# A nanobody interface on bacterial Beta-Ig-H3/fasciclin

The nanobody covers a mixed surface on this bacterial Beta-Ig-H3/fasciclin protein: a largely nonpolar helical patch and, beside it, a loop and strand that offer charged side chains and exposed backbone. All structures and outcomes here are computed rather than measured, with each effect drawn from a comparison of predicted complexes.

Target sequence: MATIIETIRNDARLNSLAVSLEKAGLAATLDGAGPYTLFAPDDTAYARMNFAEQLKDIPNLIETMNYHLVAEKLTAAQVSASDFISTENGKSLTVEHDEGEAVIDNAKIVSGDIECSNGIIHIIDNVFQPRLSGWYREDLS

Starting nanobody: QVQLVESGGGLVQVGGSLRLSCVVSGSVEVIAYEGWYRQAPGKRREMVADINYKGGTDYAGSVKGRFTISRDNAKKTSYLQMNNVKPEDTGVYYCRLLGYGRYWGQGTQVTVSS

Folding the sequences together gives this model.
């Protein structure tokens, strides 16, 4: 069974994410013992707001990629049952429900429960944005 | 060989003030965040405040308006100014650095007495 990073590198939907994880210095972590959950925005999610360009700044890339990483294994059902999920960024994701469907911050799971030797991947339809999560706007004013 | 060393903890009276310091030693190529977390007895470690590489700050709701995070880049030091402390602020305070690695200090005890 492949690790999280091996699975991402071999998934044609996740090319931008694979590049981002390498540049953020997370490849070794995601090849390690785990357990981890990775929320994986696909290439369509990246293209929506040109995130490959927006994440060229390495410190911003590091904080953004660590906001997609959770240091425990959470199935899609466990994610849906949560109110908040602590990330390796340090900030938590908020889980709400819209017409019965779980919404994690600004994204929905589009292909969940992808099992890896060191955790689990959930492919999501948007890139999580730790600075634009909606309750801290002080650095914008 | 990155080390984070907290200092400034101790006993403080309710309504008092205390300043915590965190000195970063060793080589750190990239820093995204520096922050402060705390853990009360029997509780999970929780975020208190952080400051990003551009100086933007973020605070837990329970401390906003009372605590201030700041950074002195020349001294490689972050500070947590704790004002108007409450009994619920008691706990072990840890500094954190997020970069290519995820680093923690060893912790400093803060005890708020009535």

In the starting model, binder V30, A32, Y53, L98 and Y100 cover the helical patch around target I58, P59 and I62. Binder Y37, D58, R96 and R102 meet the stretch from target E88 to K91. Each mutant adds a binder substitution to the running best, which is initially the starting design.

## CDR3 around target I62 and E88

G99F puts an aromatic ring on a CDR3 glycine that only grazes target I62. The predicted hold on the target is far looser. The mutant cannot be placed with confidence, so its contacts are unknown. The ring may simply be too large for the space beside the target helix.

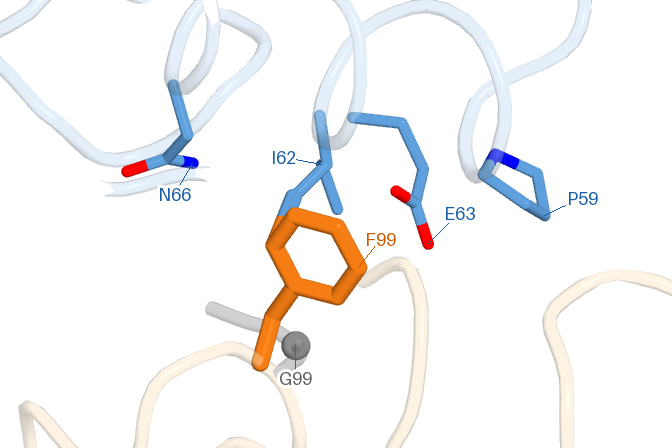
G99F with target P59, I62, E63 and N66; in the close-ups, the old side chain is gray, the new one orange and target residues blue. In every panel, a dashed line is a polar contact in that particular model; the description keeps to bonds found in a majority of the models.

G99S gives the same glycine, at the edge of target I62, a small hydroxyl side chain. Predicted binding is improved, and this mutant becomes the running best. Serine still only brushes I62, but binder Y37 gains a hydrogen bond to the target G90 backbone, binder D50 a salt bridge with target K91, and binder N52 a contact with target R131. The benefit may therefore be indirect, through a steadier loop that seats the binder differently.

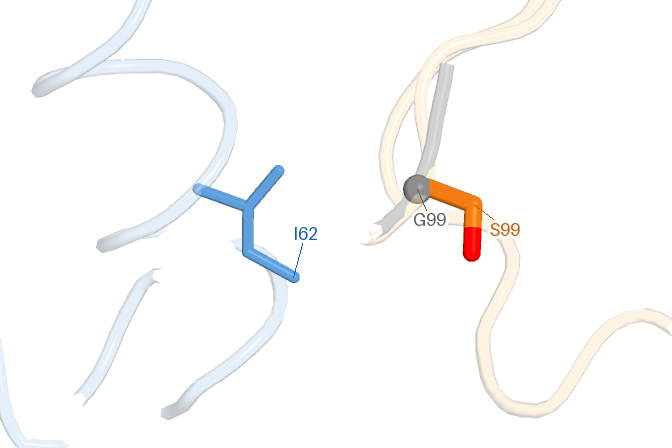
G99S beside target I62.

R102H replaces a CDR3 arginine that hydrogen-bonds to target T29 and N66 and forms a salt bridge with target E88. The binder bearing it is predicted to underperform the running best. Histidine keeps the N66 bond and touches E88, but loses the T29 bond and the salt bridge. Its shorter, mostly neutral side chain may occupy this polar site without repaying the cost of fitting there.

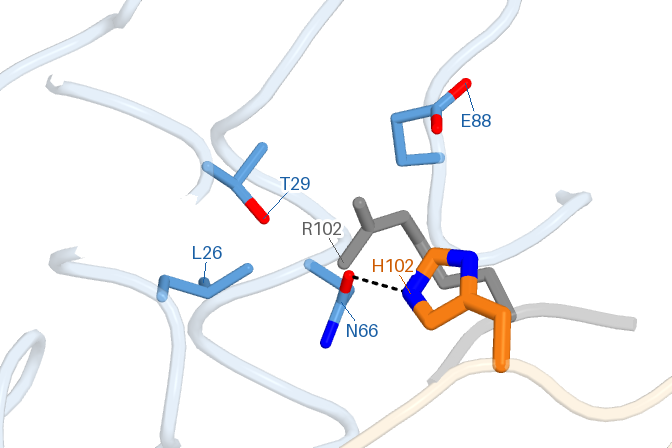
R102H with target L26, T29, N66 and E88.

## The basic patch at target K91 and the CDR3 contacts

D58Y changes a CDR2 aspartate that forms salt bridges with target K91 and R131. The modelled outcome for engagement of the target is a loss. Tyrosine rests against target K91 and W135, but both charge pairs disappear, as does the one between binder D50 and target R131. Aromatic contact seems a poor exchange for negative charge on this basic patch.

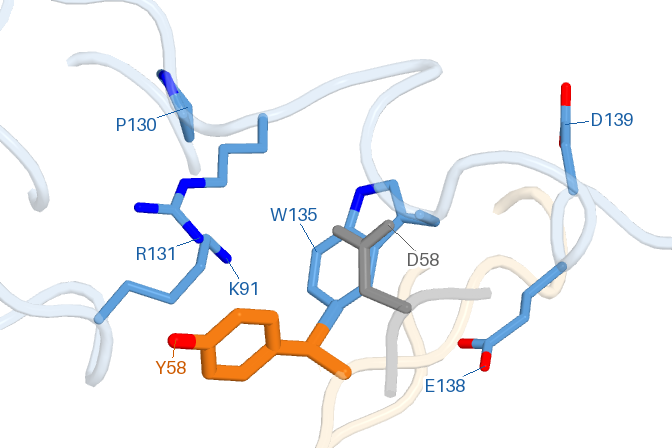
D58Y with nearby target residues, including K91, R131 and W135.

S99N lengthens the serine skimming target I62 into an amide. The variant is one to drop, with far worse predicted binding. No reliable binding arrangement emerges. Taken with phenylalanine, this suggests a tight limit on size at binder position 99, even for a polar side chain.

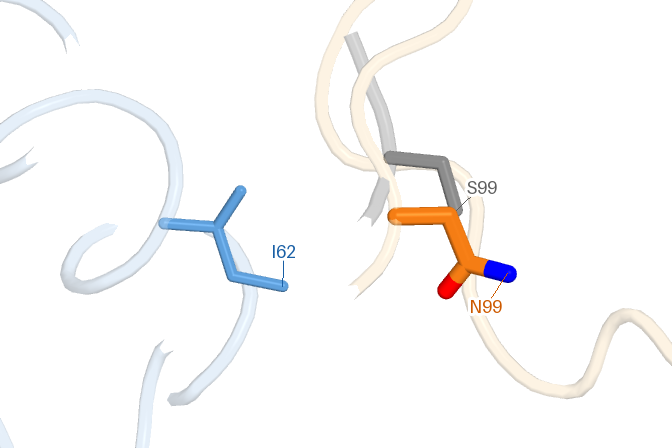
S99N beside target I62.

R96I replaces the CDR3 arginine that donates a hydrogen bond to the backbone of target E88. The computed hold on the target is much looser. Isoleucine makes no lasting target contact, and binder Y100 and R102 lose their links to target I58 and T29, respectively. A short, nonpolar side chain cannot supply the backbone bond, which may help position the whole loop.

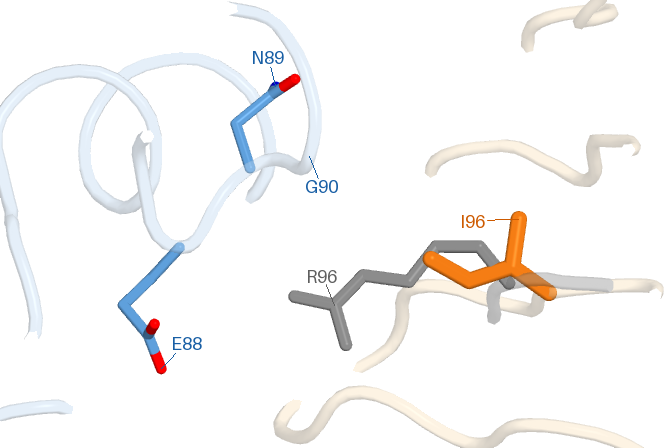
R96I with target E88, N89 and G90.

R96S exchanges that same arginine, bonded to the target E88 backbone, for a small polar residue. Predicted binding is severely impaired. Serine also finds no stable partner, and binder Y37 loses contact with target G90. Polarity alone is apparently insufficient, and the position probably needs arginine's reach as well.

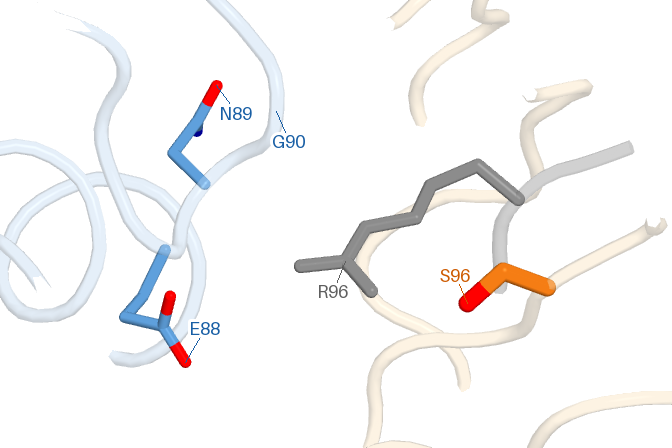
R96S with target E88, N89 and G90.

D50E adds a methylene to a CDR2 aspartate that pairs with target K91 and R131. In the prediction, this binder underperforms the running best. Glutamate keeps the K91 salt bridge but lies near the like charge of target E63, and neither it nor binder D58 now pairs with R131. The longer acid likely puts its charge in a less favorable place.

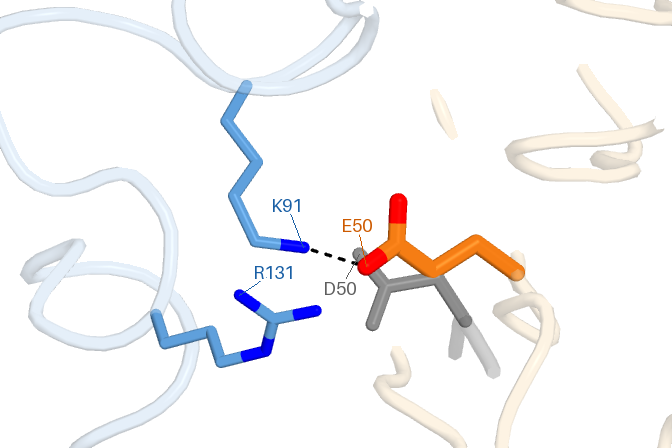
D50E with target K91 and R131.

## The nonpolar patch and its polar rim

Y100F removes the hydroxyl from a CDR3 tyrosine lying against target A24, I58 and I62. The outcome is essentially no change in predicted engagement, and tyrosine stays. Phenylalanine touches the same residues, which suggests that the ring supplies the contact and the hydroxyl adds little.

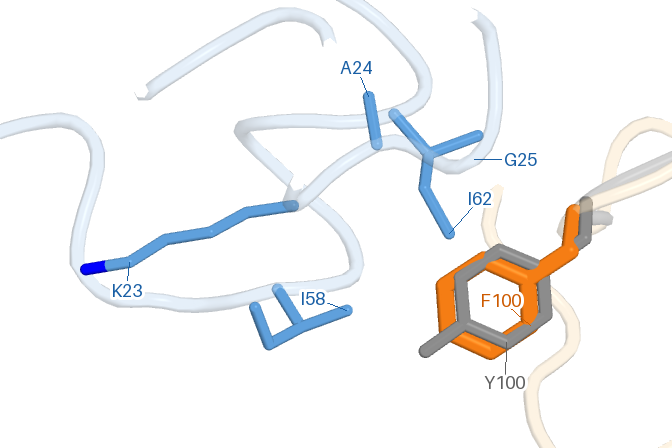
Y100F with target K23, A24, G25, I58 and I62.

L98K puts a charge where a CDR3 leucine nestles against target I62 and N66. This variant is dropped, as it is expected to bind worse. Lysine keeps the I62 contact but loses N66, and binder Y37 and R102 lose hydrogen bonds to the target. Leucine's compact, nonpolar shape probably suits the helix surface better than a flexible, charged chain.

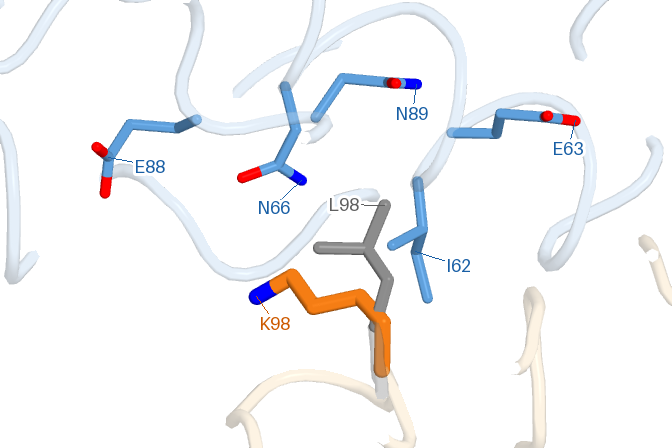
L98K with target I62, E63, N66, E88 and N89.

Y100R swaps the ring covering target A24, I58 and I62 for a long cation. The modelled hold on the target is looser. Arginine stays against A24 and hydrogen-bonds to the target K23 backbone, but leaves both isoleucines. The new bond apparently does not make up for the lost nonpolar contact.

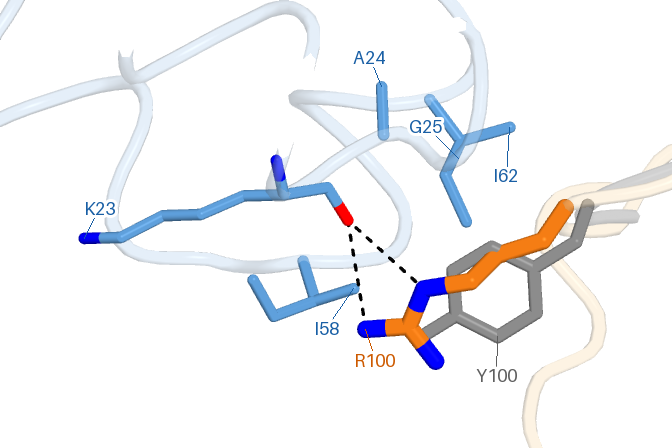
Y100R with target K23, A24, G25, I58 and I62.

R102N shortens the arginine that reaches target T29, N66 and E88 to a neutral amide. Predicted binding is impaired. Asparagine has no persistent target contact, and binder Y37 comes away from target G90. These losses may contribute, although this mutant does not separate the cost of removing arginine from that of introducing asparagine.

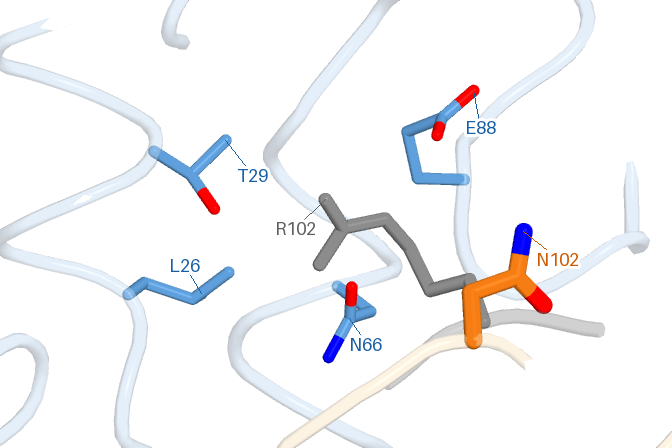
R102N with target L26, T29, N66 and E88.

## CDR1 against the target helix

A32Y enlarges a CDR1 alanine that sits against target P59 and I62. The binder bearing it is predicted to fall far below the running best. It has no dependable pose from which to read contacts. Since alanine's methyl group already reaches the helix, a tyrosine ring probably has no room.

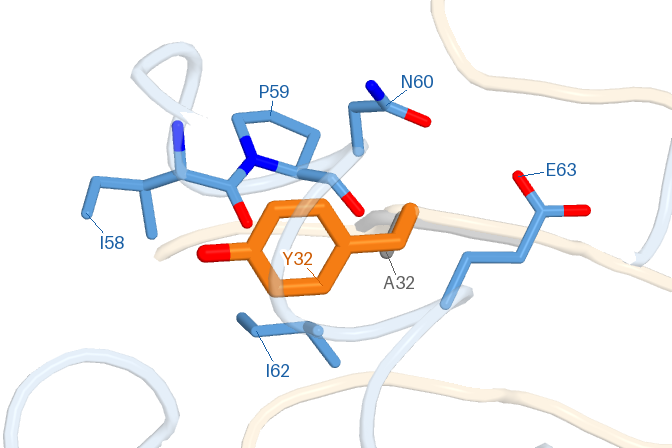
A32Y laid onto the earlier design's pose, with target I58, P59, N60, I62 and E63.

Y33T replaces the neighboring tyrosine, which makes only glancing contact with target E63, N89, K91 and R131. The outcome is a large improvement in predicted engagement, and G99S+Y33T becomes the running best. Threonine settles against E63, binder M47 reaches target K91, and binder R96 adds a hydrogen bond to the target N89 backbone. Removing a bulky, poorly engaged ring may let the surfaces fit more closely. The bond from binder Y37 to target G90 is lost, so it appears dispensable.

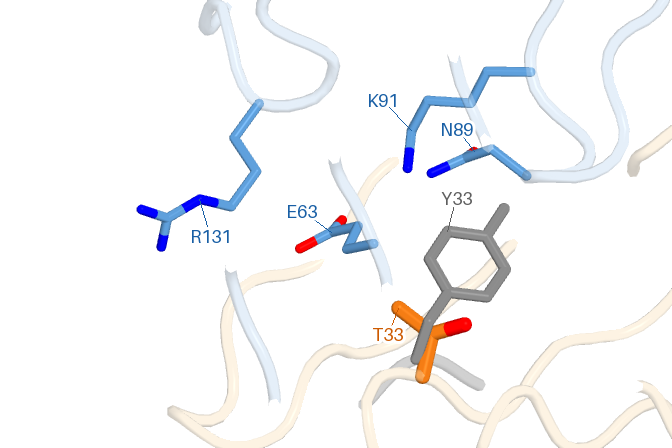
Y33T with target E63, N89, K91 and R131.

## CDR3 from target A24 to N89

Y100Q substitutes a neutral amide for the ring on target A24, I58 and I62. The variant brings no clear gain or loss in predicted binding and is not carried forward. Glutamine keeps A24 and I62 and hydrogen-bonds to the target K23 backbone. Elsewhere, binder R44 pairs with target E72, while binder R96 loses its bond to target N89. Arginine at position 100 makes the same K23 bond but leaves I62, so retaining I62 may be what matters, though the two mutants have different parents.

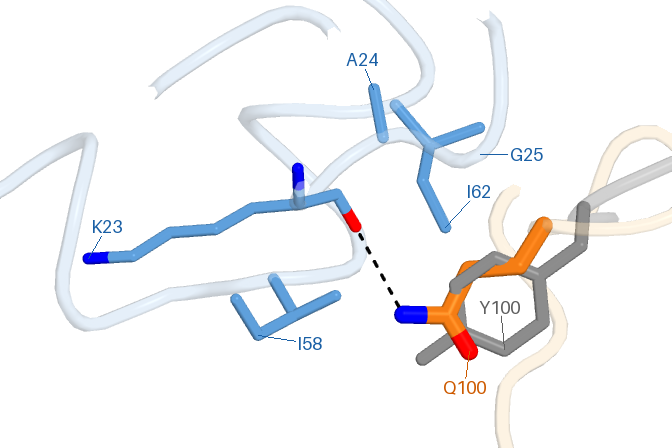
Y100Q with target K23, A24, G25, I58 and I62.

S99F places a ring on the serine that lightly touches target I62, now with binder T33 present. The predicted hold on the target is far looser. As with G99F, no trustworthy pose is found, suggesting that the size limit persists after the change in CDR1.

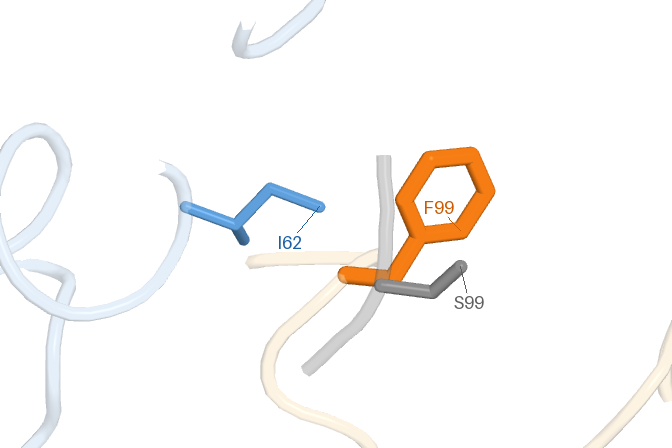
S99F laid onto the earlier design's pose, beside target I62.

L98F enlarges the leucine that contacts target I62 and N66 while keeping it nonpolar. Modelled binding is strongly impaired. The ring retains N66 but trades I62 for target E88 and N89. Binder R96 gains a salt bridge with E88 while losing its N89 backbone bond, and binder Y100 leaves target A24. The extra bulk likely disturbs the seating of CDR3.

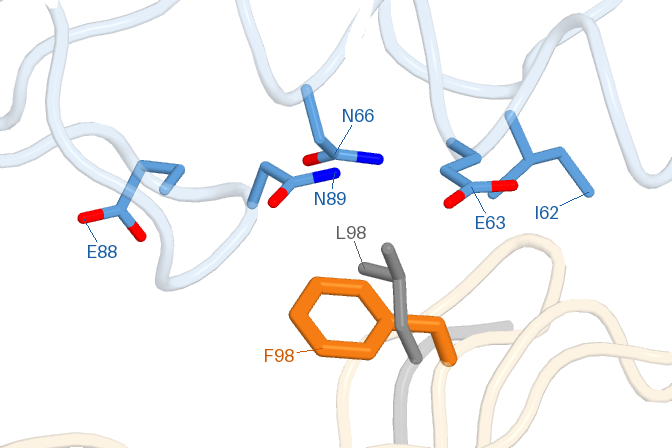
L98F with target I62, E63, N66, E88 and N89.

R102S trims back the arginine that hydrogen-bonds to target T29 and N66 and pairs with target E88. The binder bearing it is predicted to outperform the running best and takes its place. Serine makes no sustained target contact, and nothing else is gained, so the contacts do not explain the result. Histidine and asparagine fare worse here in a binder that still has Y33, so the difference could lie in serine itself or in the presence of T33.

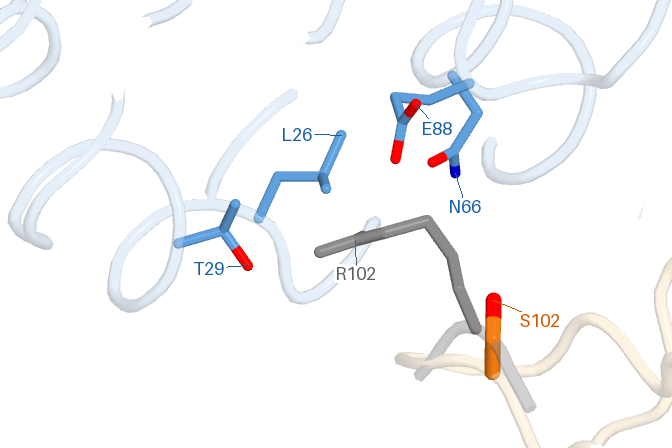
R102S with target L26, T29, N66 and E88.

## The whole interface

The best design overall is Y33T+G99S+R102S. Its predicted binding is far better than that of the starting design, and its interface is modelled with confidence.

Final nanobody: QVQLVESGGGLVQVGGSLRLSCVVSGSVEVIATEGWYRQAPGKRREMVADINYKGGTDYAGSVKGRFTISRDNAKKTSYLQMNNVKPEDTGVYYCRLLSYGSYWGQGTQVTVSS

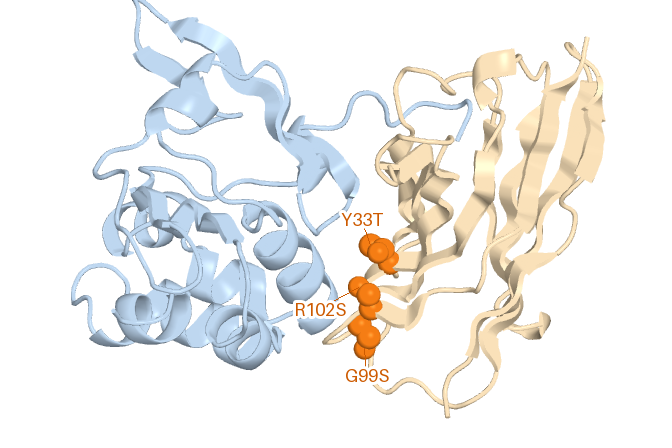
The final complex, with the target pale blue, the binder pale orange and the side chains that differ from the start as orange spheres.

On the helical patch around target I58, P59 and I62, the predictions favor closely fitted nonpolar contact. Binder A32 and L98 provide it, alongside V30 and Y53, which remain untested. Binder position 100 is more tolerant, accepting tyrosine, phenylalanine or glutamine, all of which keep contact with target A24 and I62.

On the polar side, the predictions favor a long hydrogen-bond donor, binder R96, reaching the backbone of target E88 and N89. They also favor short acids at binder positions 50 and 58, facing the basic patch of target K91 and R131. Small hydroxyl side chains do best among those tried at binder positions 33, 99 and 102, with serine at 102 tested only alongside T33.

The binder changes to avoid, by these predictions, are added bulk at 32, 98 or 99, positive charge at 98 or 100, loss of R96, a longer acid at 50 and an aromatic in place of the acid at 58. Histidine and asparagine at 102 are also disfavored, at least alongside Y33.